# Designing a minibinder for a bacterial helix-turn-helix regulator

The target is a helix-turn-helix transcriptional regulator from bacteria.

Target sequence: MKRADQIKSLFGQRVKQLRLQAGMSQEAFADKCGLDRTYISGIERGVRNPTLEVINTIANGLNVKLDVLFQF

Starting binder sequence: QEEEEEEGEASEEIRRTVRRIIRRALERVDRYMEENGGEASEEVRELKEELEDLLENNVDNALGVFGAPQRVRELVQ

This is the structural model for those sequences.
């Protein structure tokens, strides 16, 4: 069971999906969030485990609530 | 004392949302287990234990919370 790897991948895919729907490049999105583009790339690729604070920052950058980001 | 509530407002709002997500997932798992008389698979039992731990000790594990609704749907539909 590789649940932890699956979760990170699913989250990264969700972030990428929402970013693309908003029409933003990784650079523009990172700038909007105040985060490094390489960090955003790592999240989208599922290789990082962001904290709640980072995830909330991402939600704000996507202009969605956490419920939407978590597909709730 | 009064000023401490300002400091934690955003973090507490985030944690409140996360707890609500976890509690809803737990409610579905509990209902499933009740309907199956405790015959839930090892994966469902592990999921319940993980959700309880997230709720009580680790609400800051946002990726654990992110996966909970999907795991619940996959395992206890």
């Amino acid at each position: 069971m590789k649940r932890a790897d699956q979760i990170k991948s699913l989250f990264g895919q969700r972030v990428k999906q929402l970013r693309l729907q908003a029409g933003m490049s990784q650079e523009a999105f990172a700038d909007k969030c105040g985060l490094d583009r390489t960090y955003i790339s790592g999240i989208e690729r599922g290789v990082r485990n962001p904290t709640l604070e980072v995830i909330n920052t991402i939600a704000n950058g996507l202009n969605v609530k956490l419920d939407v980001l978590f597909q709730f | 004392q009064e000023e401490e509530e300002e400091e934690g407002e955003a973090s507490e709002e985030i944690r409140r949302t996360v707890r609500r997500i976890i509690r809803r997932a737990l409610e579905r798992v509990d209902r499933y287990m009740e309907e199956n008389g405790g015959e839930a698979s090892e994966e469902v039992r592990e999921l319940k234990e993980e959700l309880e731990d997230l709720l009580e000790n680790n609400v800051d594990n946002a990726l654990g919370v992110f996966g909970a609704p999907q795991r619940v749907r996959e395992l206890v539909q």

All structures and changes in binding described here come from computation, not from experiment.

## Helix 3 and its partners in helix 1

What does F66K do to the starting design? Binder F66, in helix 3, rests against target L10, F11, R14 and F70.

The mutation is predicted to be strongly deleterious, and the candidate has no reliable bound structure. Lysine probably fits poorly because it brings a charge into a largely hydrophobic site, near the positive target R14. The starting sequence remains the working design.

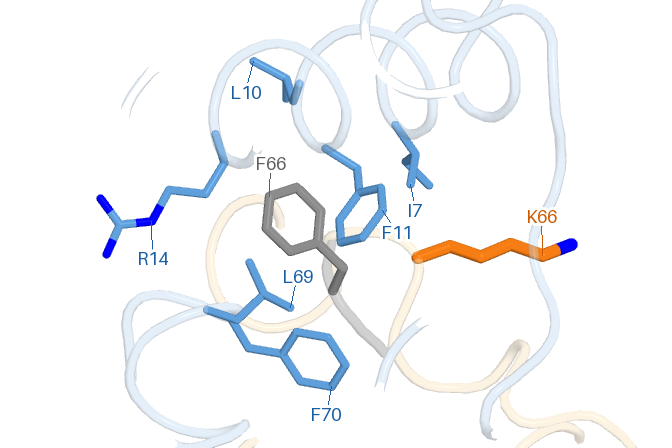
F66K is overlaid on the earlier pose near target L10, F11, R14 and F70, with the old side chain gray, the new one orange and target residues blue. Each close-up shows one of several predicted models, with close polar atoms joined by dashes; a bond that most other predictions lack is treated as absent in the text.

How does I14M/A62E fare? Binder I14, in helix 1, touches target L52, N56 and L66, while binder A62, in helix 3, meets target L52 and I55.

This candidate is predicted to bind much more weakly and is dropped. Its placement on the target is uncertain. Pressing a larger, charged glutamate against nonpolar side chains is a plausible cause, though methionine may contribute.

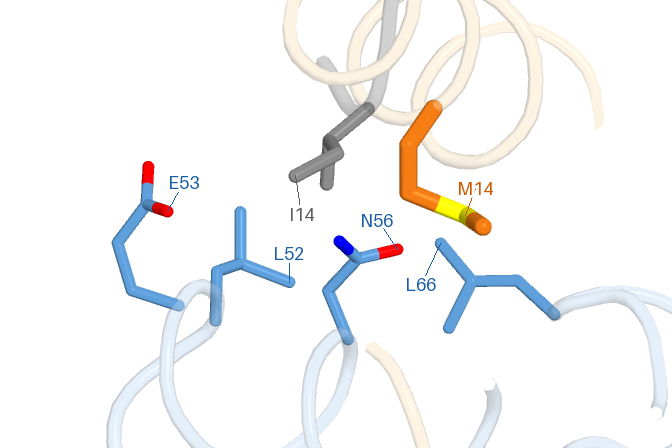
I14M is overlaid on the earlier pose beside target L52, E53, N56 and L66.

## Helix 2 and the N-terminal loop

Does E43M matter, given that binder E43 in helix 2 has no lasting contact with the target?

It is predicted to be deleterious, so E43 stays. No dependable model of the complex emerges, and the contacts do not explain the loss.

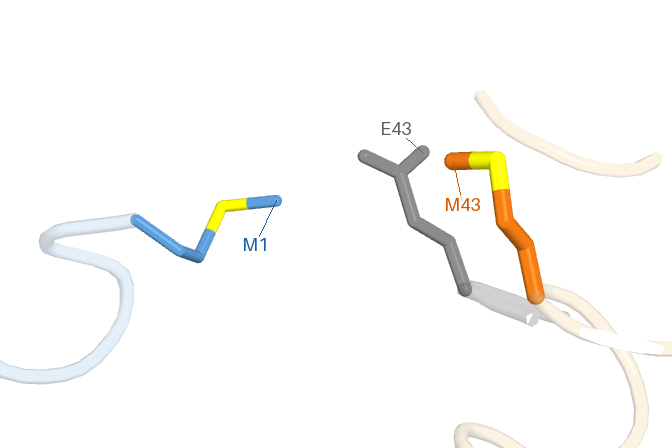
E43M is overlaid on the earlier pose with target M1.

What follows from S11V, at a binder loop serine that hydrogen-bonds to target E53?

The candidate is predicted to bind more weakly and is set aside, with its bound position unresolved. Valine lacks the hydroxyl for that bond, which may matter in this design, or its branched shape may suit the loop poorly.

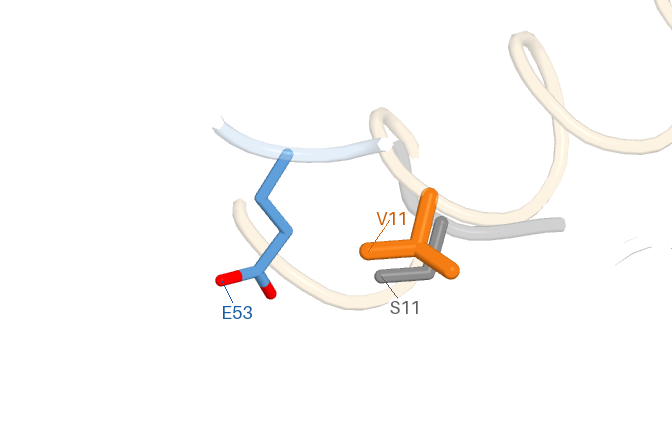
S11V is shown with target E53.

## Around the target's C-terminus

What is the effect of G8P/P69L? Binder G8 lies in the loop without a steady target partner, and binder P69, in helix 3, touches target F72.

The pair is predicted to be strongly beneficial and enters the working design. Binder P8 still has no steady partner, but binder L69 reaches both target F70 and F72. Binder R24 and Q70 gain hydrogen bonds to the target backbone at F72 and F70, respectively, and binder I21 trades target F70 for L66. Leucine plausibly offers better hydrophobic packing and a more regular helix than proline, although the two mutations are not tested separately.

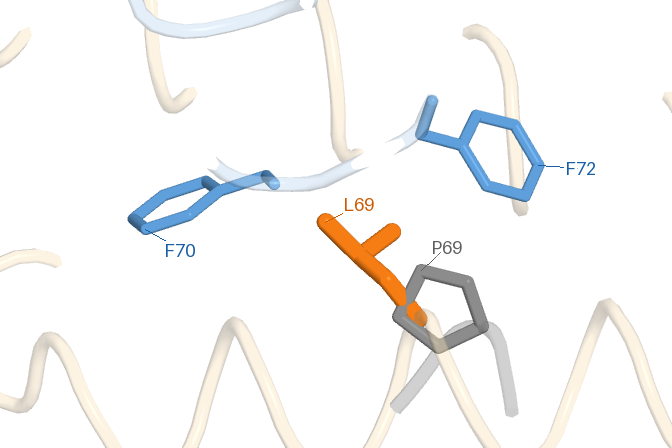
P69L is shown with target F70 and F72.

How does R24K/L69Y compare? Binder R24, in helix 1, forms a salt bridge with target D67, lies against target F72 and hydrogen-bonds to its backbone. Binder L69 contacts target F70 and F72.

Predicted binding is much weaker, and neither mutation is kept. Binder K24 holds no steady contact, and Y69 only grazes target F70. Binder I21 regains target F70, but binder A25, E50 and L63 lose target F72, R3 and P50, respectively. Lysine may fail to reproduce arginine's spread of hydrogen bonds, and tyrosine may be too bulky here. Either or both could be responsible.

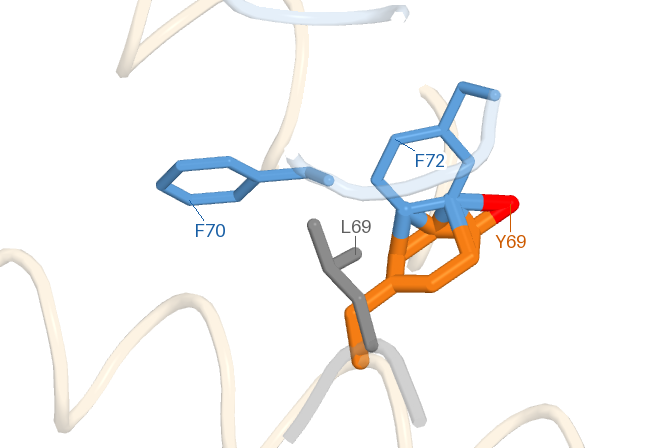
L69Y is shown with target F70 and F72.

## The loops and the surface around target L52

Can E4N alter binding from a position in the binder's N-terminal loop that has no stable target contact?

The mutation is predicted to be beneficial and joins G8P/P69L in the working design. Binder N4 makes no stable contact either, and binder L63 loses its contact with target P50. Reduced repulsion within this glutamate-rich stretch might help, but the contacts leave the gain unexplained.

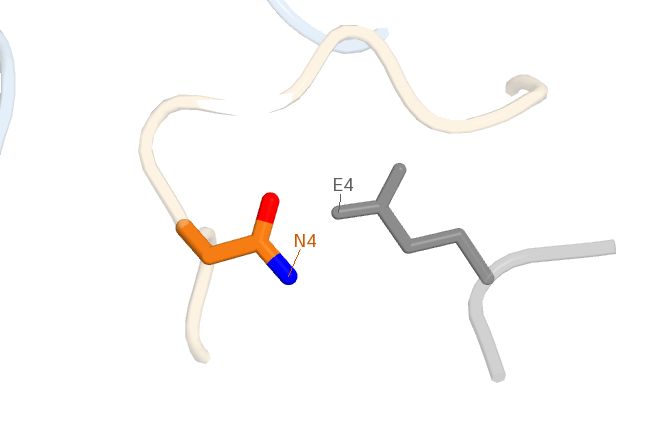
E4N is shown with the earlier binder overlaid on the candidate's pose and no target residue near enough to draw.

What happens with I14V/S41P? Binder I14 now touches target L52 and N56, while binder loop residue S41 has no regular target partner.

The pair is predicted to be neutral and is not adopted. Binder V14 keeps the same contacts and P41 adds none. The smaller valine apparently supplies enough nonpolar surface.

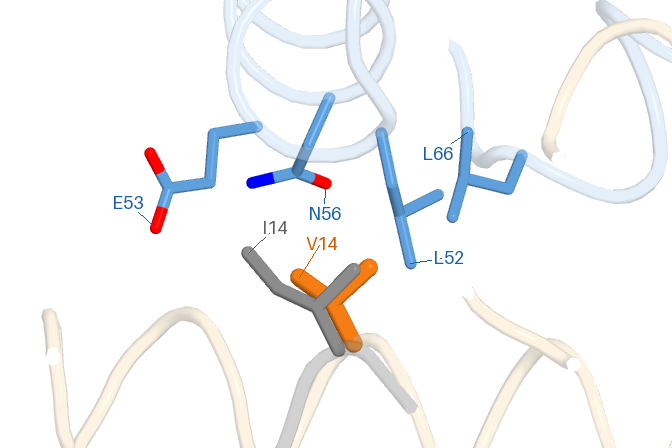
I14V is shown with target L52, E53, N56 and L66.

How does the complex respond to E5H/A62N? Binder E5, in the loop, lacks a steady contact, whereas binder A62 sits against target L52 and I55.

This candidate is predicted to bind far more weakly and is discarded. Binder H5 remains unengaged. Binder N62 keeps target I55 and hydrogen-bonds to the backbone of target P50, but leaves L52, and the whole binder shifts. Binder V18 and I21 move onto target F70, with I21 leaving target L66. Binder R24 loses its hydrogen bond to target F72, A25 loses its packing there, and binder E7 approaches the like-charged target E53.

Both candidates with a larger, polar residue at binder position 62 fare badly, suggesting a tight nonpolar site, though each carries a second mutation. A new hydrogen bond need not repay the disruption around it.

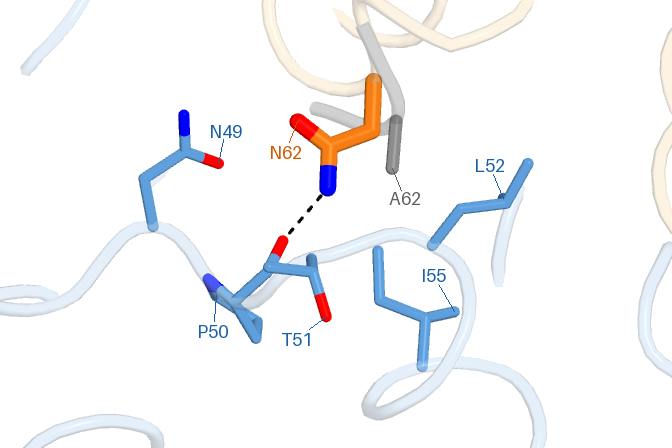
A62N is shown with target N49, P50, T51, L52 and I55.

What about S11P/I14V? In the working design, binder S11 only brushes target E53, and binder I14 meets target L52 and N56.

The predicted effect is neutral, leaving the working design unchanged. Binder P11 has no persistent contact, while V14 retains isoleucine's partners. Serine may have little to lose now that its contact is faint, or proline may suit this loop better than valine does.

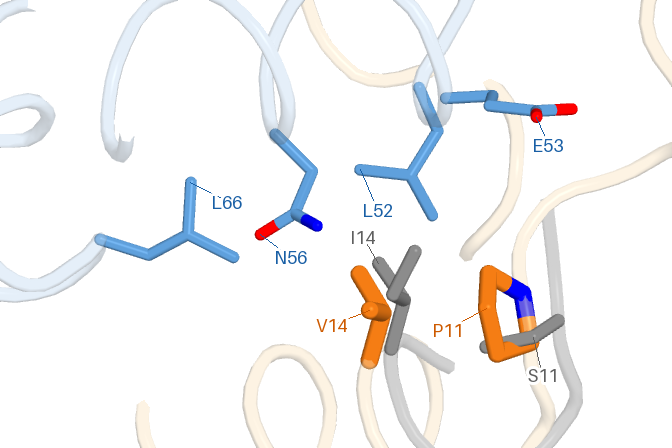
S11P and I14V are shown with target L52, E53, N56 and L66.

What does I14V do alone, trimming the binder side chain that faces target L52 and N56?

It too is predicted to be neutral and is not carried forward. Valine preserves those contacts. This suggests that S41P and S11P hide no large effect in the paired candidates.

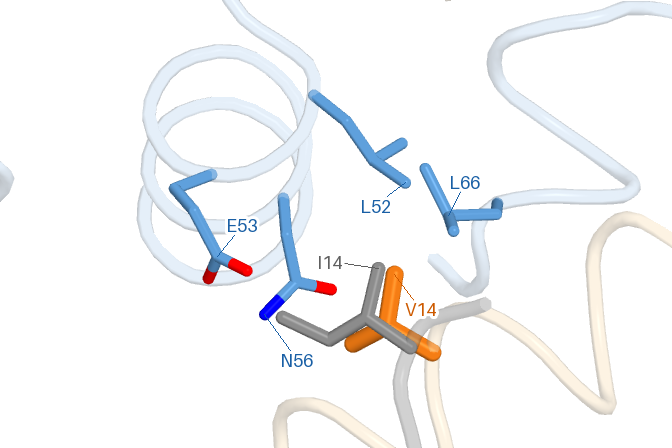
I14V is shown beside target L52, E53, N56 and L66.

Does E13P/D60N make a difference? Binder E13, in helix 1, has no steady target contact, and binder loop residue D60 lightly touches target L52.

Predicted binding is about the same, so the working design stands. Binder P13 stays unengaged and N60 still skims target L52. Elsewhere, binder P8 gains target T51 while binder R28 loses target F72. Proline may be tolerated because it lies near the start of the helix, where its missing backbone NH costs little.

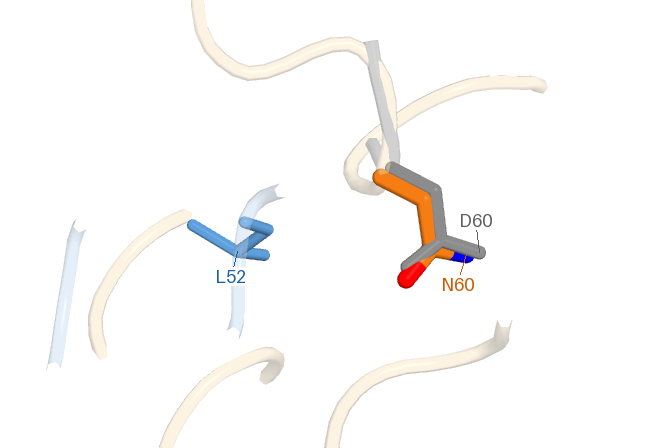
D60N is shown with target L52.

## Along helix 3

How does L69M perform where the binder's leucine lies against target F70 and F72?

The mutation is predicted to be neutral, and leucine stays. Methionine keeps target F72 but gives up F70. A flexible hydrophobic side chain seems sufficient, even without reaching both rings.

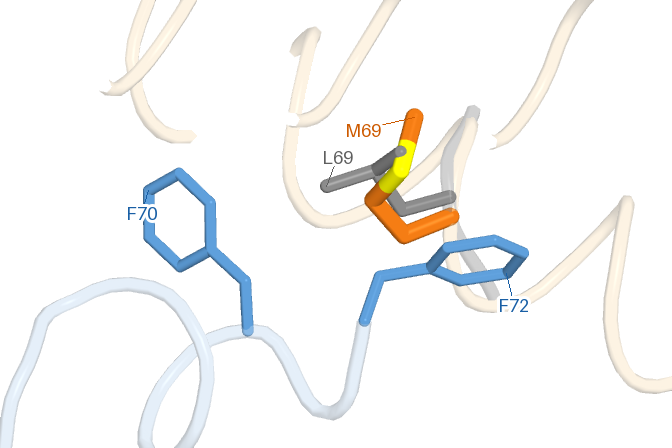
L69M is shown with target F70 and F72.

What comes of the charge reversal E74R, at a binder helix 3 position with no lasting target contact?

It is predicted to be neutral and is not retained. Binder R74 finds no partner either, which probably explains the indifference. Binder E7 comes near the like-charged target E53 without evident cost.

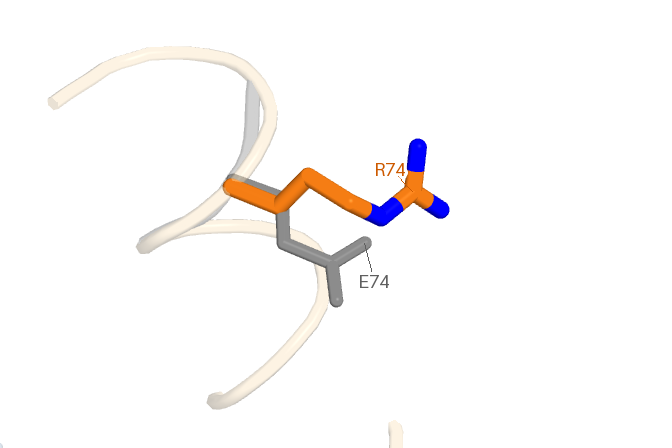
E74R is shown with no target residue near enough to draw.

What does F66Y do to the binder ring that now nestles against target L10, F11 and F70?

The candidate is predicted to bind about as tightly, and F66 remains. Tyrosine keeps the same partners. Set beside F66K, this suggests that the site favors an aromatic ring and can accommodate an added hydroxyl.

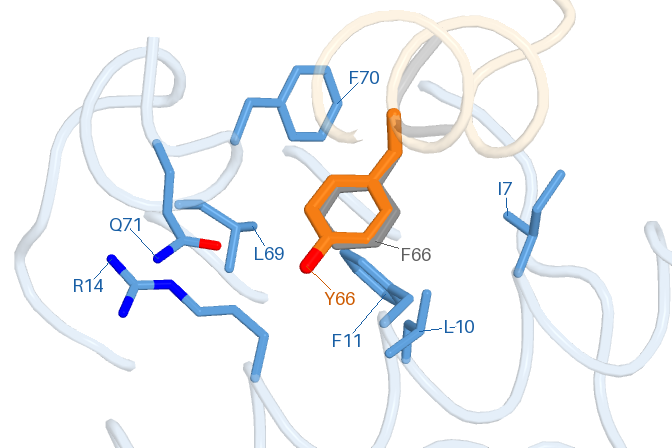
F66Y is shown among target I7, L10, F11, R14 and F70.

## The loop beside target E53

How does E9T fare, replacing a binder loop glutamate that just reaches target E53?

The prediction is neutral, and the mutation is left out. Binder T9 makes no steady contact, so the glancing encounter probably counts for little.

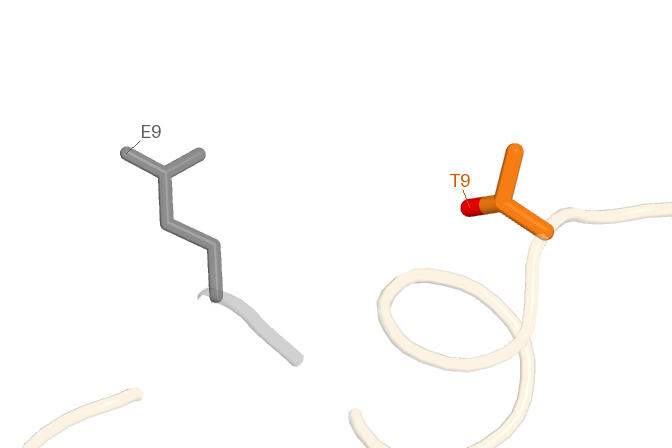
E9T is shown with the earlier binder overlaid on the candidate's pose and no target residue near enough to draw.

## The whole interface

The best design carries E4N/G8P/P69L and is predicted to bind much more tightly than the start, with a confidently modelled interface.

Its sequence is: QEENEEEPEASEEIRRTVRRIIRRALERVDRYMEENGGEASEEVRELKEELEDLLENNVDNALGVFGALQRVRELVQ

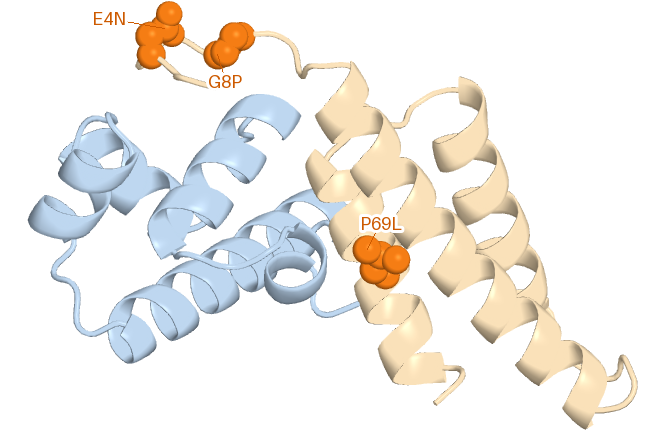
The final complex is shown with the target pale blue, the binder pale orange and side chains that differ from the start as orange spheres.

The predictions favor a binder that covers the target's hydrophobic surface with helices 1 and 3. Helix 3 does best with an aromatic residue at 66 against target L10, F11 and F70, leucine or methionine at 69 against target F72, and apparently a small alanine at 62 against target L52 and I55. In helix 1, isoleucine or valine serves at 14. Binder T17, V18, I21, A25, L63, V65 and V72 add packing, though none is varied.

Polar contacts border this surface: binder R24 engages target D67 and the backbone of F72, binder Q70 bonds to the backbone of target F70, and binder E50 pairs with target R3. The predictions also favor keeping binder N4 and E43, for reasons the contacts do not reveal, and P8 as part of the pair with L69.

They disfavor lysine at binder position 66 and, in the starting design, valine at 11 and methionine at 43. On the less certain evidence of paired mutations, they also argue against larger polar residues at 62 and against combining lysine at 24 with tyrosine at 69.